# Substitutions in a minibinder against an ABM domain-containing protein

The target is an ABM domain-containing protein from Actinomycetes.

Target sequence: MSMHETTTLLFRNTMRITDGHMAGFRAAVARAVAFAERHGPQLMVQTFVDEERMLAHSFQLYRDSDAVRAHWRLADPYIREVMEHCRVECFEVFGEPDADVVAGVRSALGDQCVPAFSPRVAGFVRFATAPGA

Starting binder sequence: SERERILEELDEIMDELAEMVLEQEYRVRRMEKRGDDPKAIKEAKDYLESLYKEFHAATDEFEALQ

Computed backbone of the complex, before any changes:
């Protein structure tokens, strides 16, 4: 049985990087990702940059809505630091978040963009480990 | 160094508190789903708030020493 398939949430955040802020953005992201790796509740965080377009894409996988709530509170200063260098252009949530998480996403984005919510049709998560581990 | 030792201790405290936060978030949701006494739910939420405050205090100290 695949654990958490029905409760997992995938977030995709597309950020427009402010002109002249690429170095600052990269540094802030590095700190936020390092924090998340050590203390955060995410199962996965991957952030990618398209320097030509000045866009970044962050993918974050959460076990459930509780993990999202914890991330927002634990990482607040790191999230704020990243947002000093960008603004949200597109925000996508895949899965079935709790109603308060939906409200929290909308509140956090304000007028930056309208978030998209896409319920799950099918899926699985497989966390591979080295053989013999 | 003394600075490095303090940072390691703060990092361990932050890790412990983060785990406690996740557990308490789950506990609060279970209490709400079960329809537990509202006073008990409020007490559980107050405890959760205290864990967040402790975490942020540790993070502030960590960042100040870095």

All structures and changes in binding described here are computed predictions, not measurements.

## The surface around target L74 and P41

Relative to the starting design, which serves as the first parent sequence, Y52H makes the predicted interaction with the target much weaker. Y52, on the binder's second helix, lies against target R73 and L74, whereas the histidine mutant cannot be placed on the target with confidence. A smaller, more polar ring probably covers the leucine and the aliphatic stem of the arginine less well.

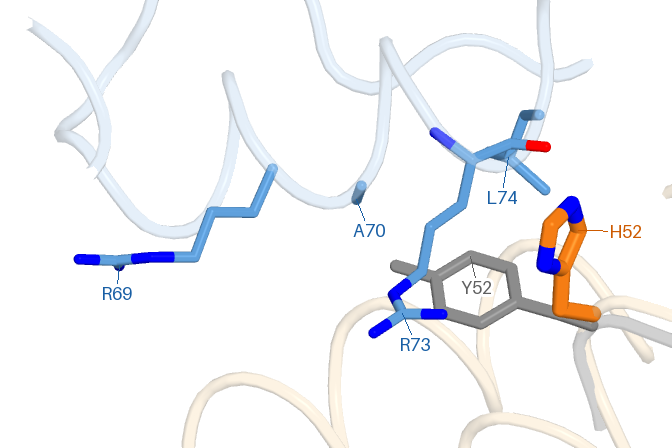
Y52H beside target R69, A70, R73 and L74, with the old side chain in gray, the new one in orange and target residues in blue. Dashes in these pictures mark polar contacts in a single prediction; the text goes by what most predictions agree on, which may be fewer bonds.

According to the prediction, the L22P mutant binds far worse than the parent sequence. L22, on the first helix, rests against target P41 and A67, and with proline no reliable complex emerges. Proline lacks both the reach of leucine and the backbone amide hydrogen that a helix needs, so it may disturb the helix as well as the contact.

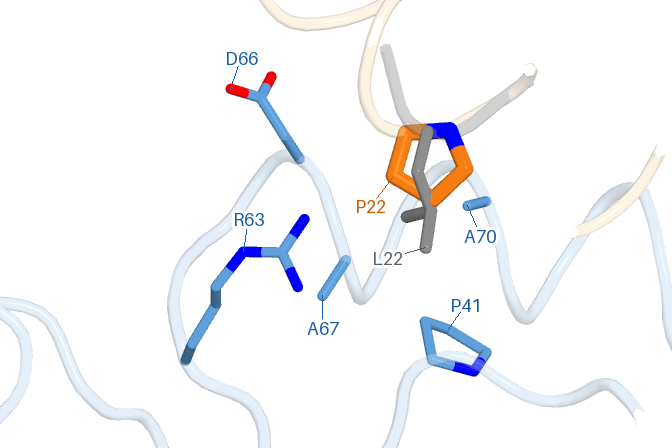
L22P with target P41, R63, D66, A67 and A70.

L22V is likely to be detrimental to binding compared with the parent sequence. The contacts of leucine with target P41 and A67 give way to glancing ones with P41, R63 and A70. Since valine is also hydrophobic, the result suggests that this position needs length as well as nonpolar character.

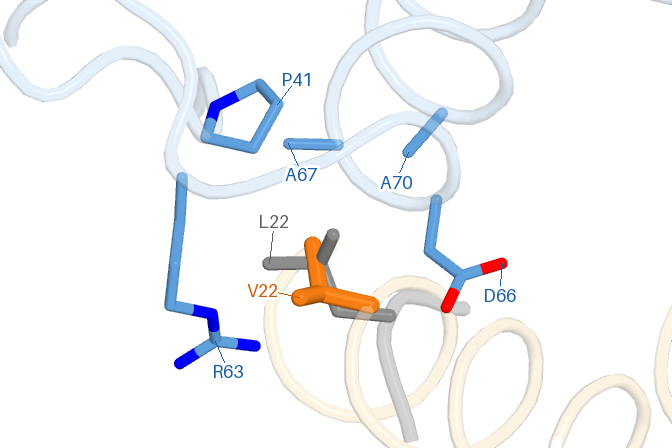
L22V among target P41, R63, D66, A67 and A70.

A18F greatly weakens the modelled interaction relative to the parent sequence. A18 sits on the first helix against target H39, and the phenylalanine mutant has no well-defined binding mode. An alanine makes contact only where the two chains come close, so there is probably too little room for an aromatic ring.

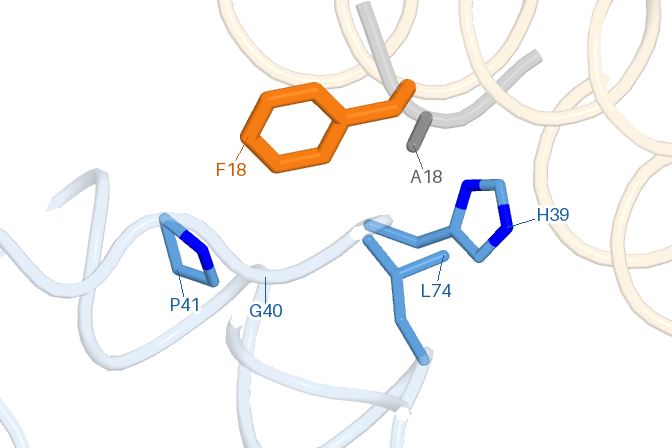
A18F near target H39, G40, P41 and L74.

## The first helix opposite target residues D66 to L74

The E25A mutant is predicted to bind much less well than the parent sequence. E25 lies against target D66 and R69, while alanine only grazes D66. Removing a negative charge from beside an aspartate might seem helpful, but the glutamate apparently contributes more through its packing, and perhaps its attraction to R69, than it costs in repulsion.

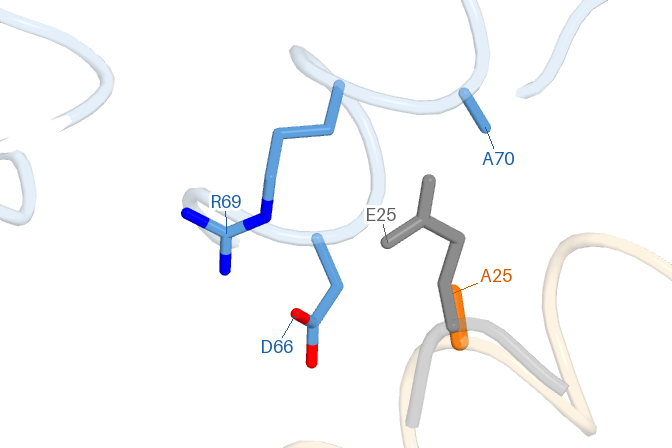
E25A opposite target D66, R69 and A70.

V21P is expected to be strongly detrimental to binding relative to the parent sequence. V21 makes a nonpolar contact with target L74, and the mutant gives no dependable model of the complex. Proline in the middle of the first helix probably bends or loosens the segment that presents this contact.

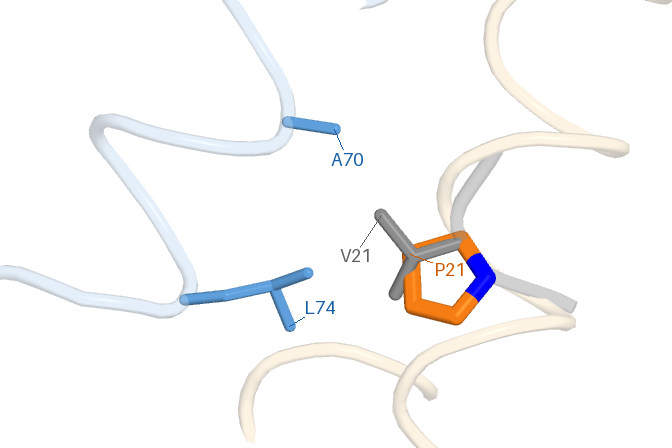
V21P with target A70 and L74.

Compared with the parent sequence, E25R makes the computed interaction much weaker. The glutamate's contacts with target D66 and R69 have no clear successor, because the mutant's position on the target is uncertain. Arginine could in principle pair with D66, but it also brings a larger, positive side chain next to R69, which may outweigh that attraction.

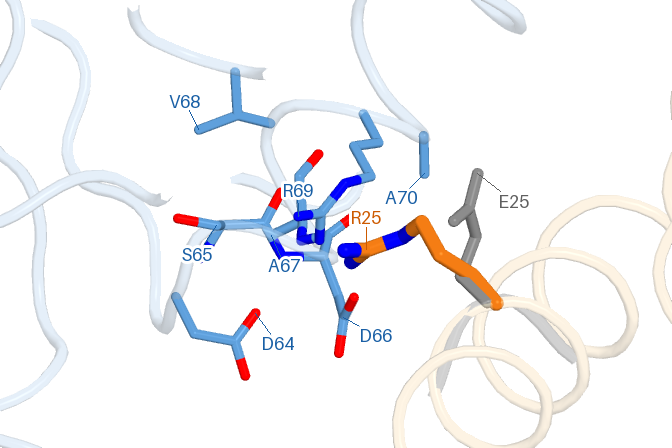
The E25R mutant laid onto the pose of the earlier design, with target residues D64 to A70.

According to the prediction, the R29S mutant binds better than the parent sequence. R29, farther along the first helix, forms a salt bridge with target D66 but also presses against the like-charged R69. Serine only brushes target D66, R69 and D98, and binder E25 no longer packs against D66. Relief of crowding and repulsion between the arginines may be worth more than the lost salt bridge. R29S is carried forward into the parent sequence.

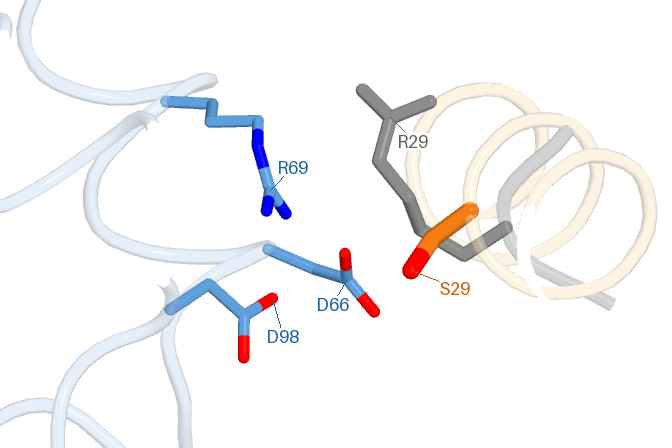
R29S near target D66, R69 and D98.

## Along the first helix, and target R38 and H39

E19P is likely to be highly unfavorable for binding relative to the new parent sequence. Neither glutamate nor proline keeps a steady contact with the target here, but nearby binder V21 loses the contact with target A70 that it makes in the parent. The effect is therefore probably indirect, with proline distorting the helix that carries the interface residues.

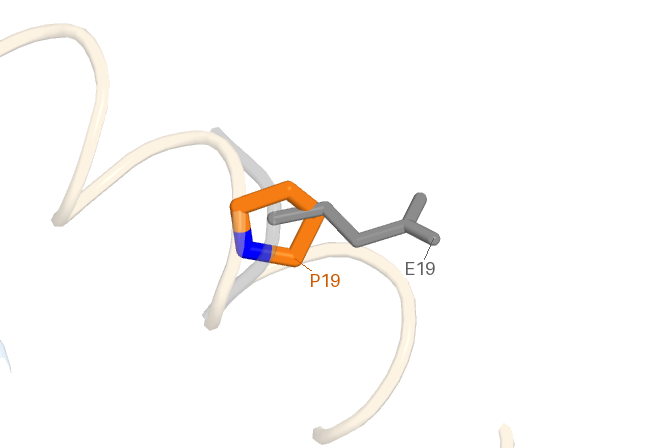
E19P, with no target residue close enough to be drawn.

Relative to the parent sequence, A18L makes the predicted interaction weaker. Where alanine meets target H39, leucine lies against G40 and P41 instead. Binder D11 gains packing against target H39, while binder V21 loses its contact with target A70. Together with the phenylalanine mutant, this suggests that bulk at position 18 shifts the helix from its preferred seat, even when it makes new contacts.

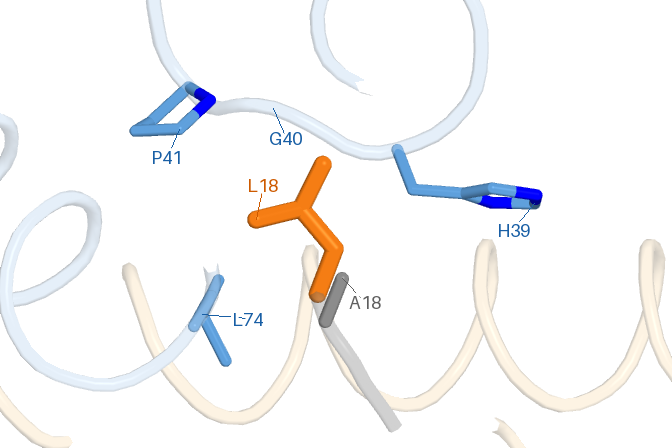
A18L beside target H39, G40, P41 and L74.

In the models, the V21E mutant binds far worse than the parent sequence. V21 lies against target A70 and L74, and the glutamate mutant finds no convincing place on the target. A carboxylate on this nonpolar patch would probably give up water without gaining a suitable partner. Both substitutions at this position are consistent with a need for a hydrophobic side chain on a regular helix.

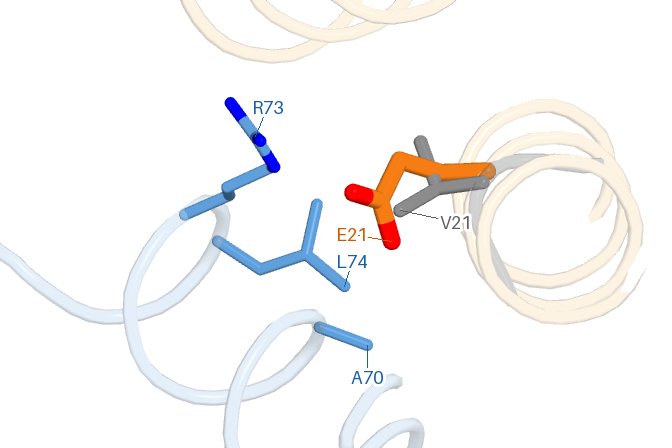
V21E with target A70, R73 and L74.

E25D is expected to be very detrimental to binding compared with the parent sequence. In the parent, E25 rests against target R69 with its charge close to D66; with aspartate, the arrangement of the complex is unresolved. The shorter side chain, which is also less favorable in a helix, may keep the repulsion while losing the packing. The alanine, arginine and aspartate mutants together suggest that both the length and the charge of glutamate matter.

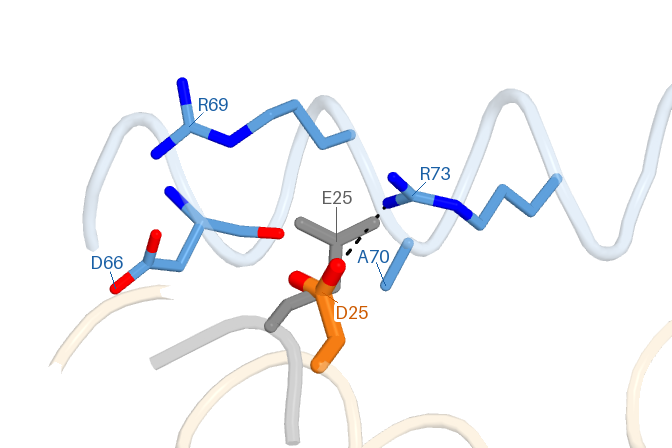
E25D opposite target D66, R69, A70 and R73.

D11R makes the computed interaction much weaker than that of the parent sequence. D11, early in the first helix, forms a salt bridge with target R38 and a hydrogen bond with H39. The mutant yields no trustworthy complex, plausibly because charge reversal removes the carboxylate behind those bonds and sets one arginine against another.

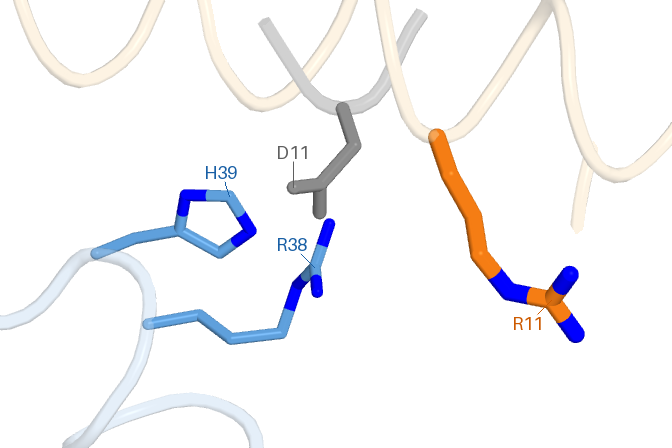
D11R facing target R38 and H39.

The prediction is that the M14F mutant binds much more poorly than the parent sequence. M14 lies against target H39, but the phenylalanine mutant cannot be docked with any certainty. Both residues are hydrophobic, so shape is the likelier cause: methionine can bend around the histidine in a way that a broad, rigid ring cannot.

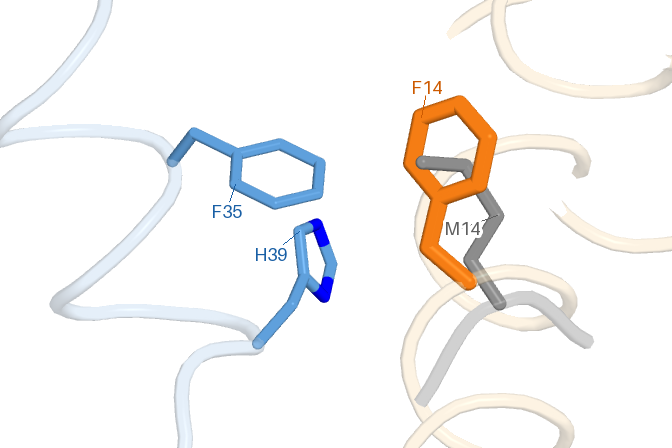
M14F beside target F35 and H39.

## The second helix against target F35, R73 and L74

F55L is likely to be strongly detrimental to binding relative to the parent sequence. F55 reaches from the second helix to target F35, H39 and L74, and no reliable binding mode remains with leucine. The smaller aliphatic side chain probably cannot span this patch or match the way a phenyl ring meets the target's aromatic residues.

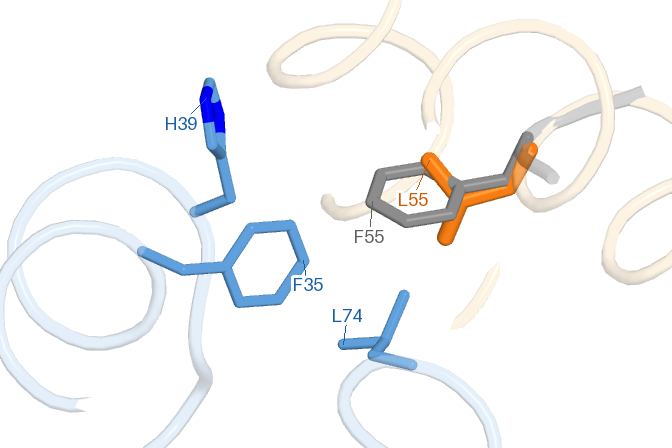
F55L among target F35, H39 and L74.

Against the parent sequence, E49M makes the modelled interaction much weaker. E49 forms a salt bridge with target R73, whereas methionine makes only marginal contact with that arginine. The two binder side chains are of similar length, which points to the negative charge as the useful feature.

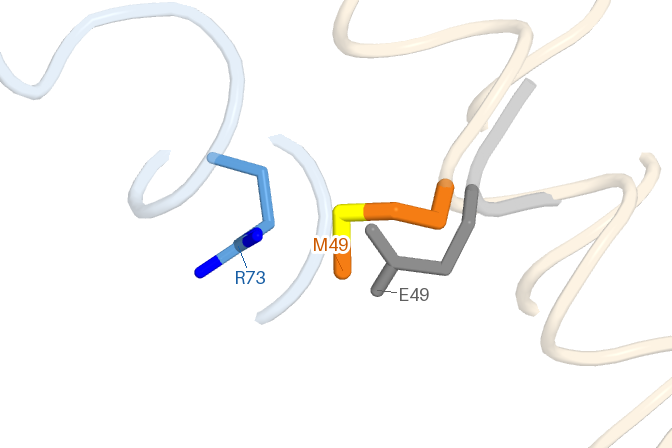
E49M with target R73.

According to the prediction, the Y52I mutant binds worse than the parent sequence. Tyrosine covers target R73 and L74, while isoleucine retains only the R73 contact; binder E25 gains a contact with target A70. Isoleucine is predicted to cost less than histidine did, which suggests that nonpolar character helps here but that the large ring is needed to reach L74 as well.

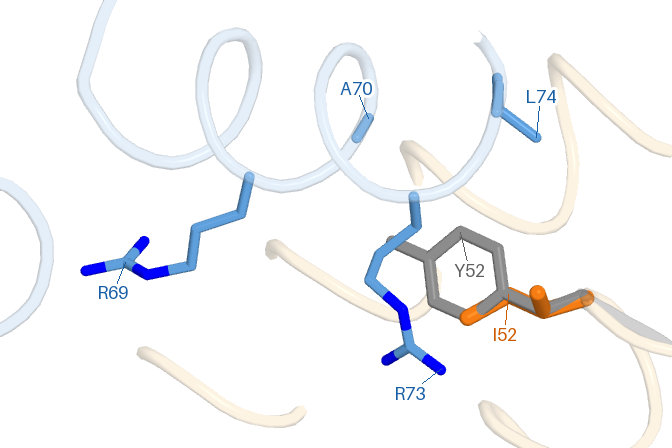
Y52I beside target R69, A70, R73 and L74.

## Positions facing target D66 and Y78

Y26H is likely to be beneficial for binding relative to the parent sequence. Y26, on the first helix, has only a slight contact with target D66, whereas histidine rests against that aspartate and hydrogen-bonds to it. The shorter ring seems to place a donor at a better distance from the carboxylate. Binder T59 also gains a contact with target Y78, so the benefit may not be entirely local. Y26H joins R29S in the parent sequence.

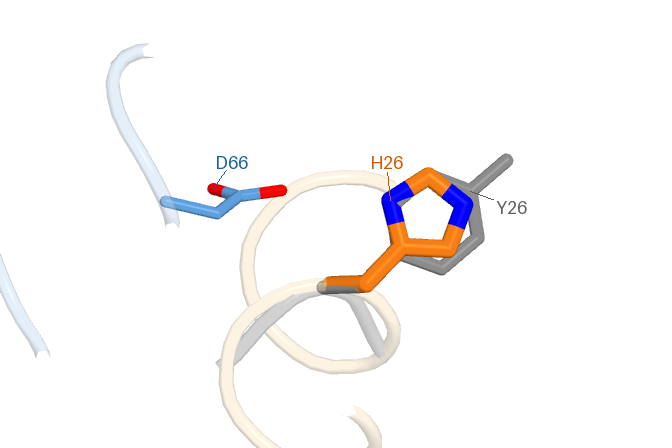
Y26H facing target D66.

Relative to this updated parent sequence, T59N makes the predicted interaction stronger. T59, on the second helix, lies against target Y78, and asparagine keeps that contact while adding a hydrogen bond to the tyrosine. Its amide extends farther than the threonine hydroxyl and can both donate and accept hydrogen bonds, which plausibly suits a phenolic partner. T59N is retained.

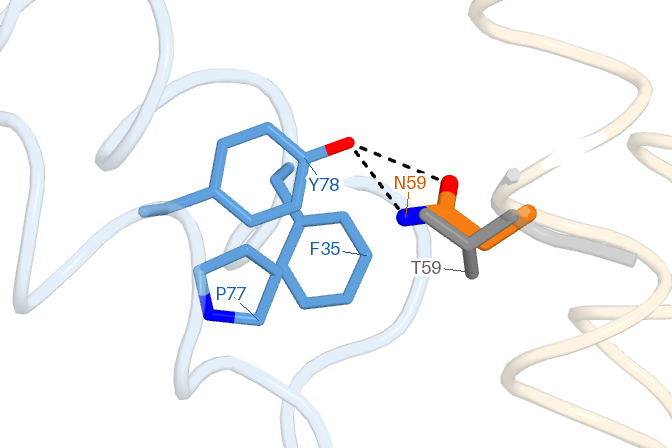
T59N near target F35, P77 and Y78.

## The interface as a whole

The best design combines Y26H, R29S and T59N. It is predicted to bind far better than the starting design, and its interface is modelled with confidence. In this complex, binder S29 joins H26 in hydrogen bonding to target D66.

Final binder sequence: SERERILEELDEIMDELAEMVLEQEHRVSRMEKRGDDPKAIKEAKDYLESLYKEFHAANDEFEALQ

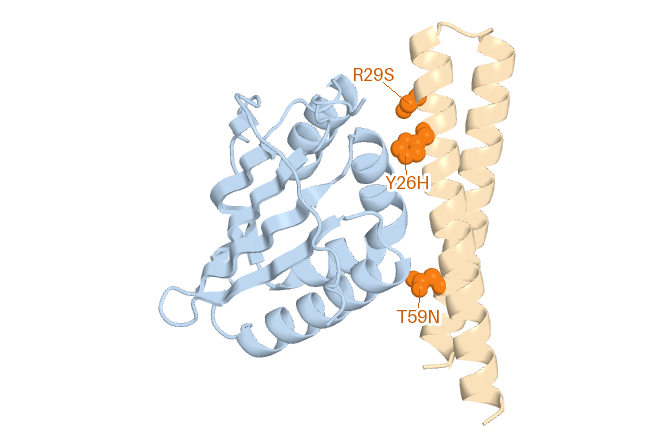
The whole final complex, with the target in pale blue, the binder in pale orange and the side chains that differ from the start as orange spheres.

The predictions favor a closely fitted, largely nonpolar center. Aromatic binder residues suit the second helix, with F55 against target F35, H39 and L74, and Y52 across target R73 and L74. On the first helix, the models prefer flexible M14 and small A18 against target H39, hydrophobic V21 against target L74, and the full length of L22 against target P41 and A67.

Around this center, the predictions favor acidic binder residues near the target's arginines: D11 at R38, E49 at R73 and E25 against R69, despite its proximity to D66. Target D66 appears best served by compact hydrogen-bonding side chains, binder H26 and S29, and target Y78 by the amide of binder N59. Binder H56 hydrogen-bonds to the backbone of target R73, and binder E63 to target Y78, although neither position is tested by substitution.

The models disfavor proline within the first helix, even at a position that does not contact the target. They also argue against added bulk at binder positions 14 and 18, smaller side chains at 22, 25, 52 and 55, a charge at 21, loss of the acid at 49, and arginine at 11, 25 or 29, where it would sit beside an arginine of the target.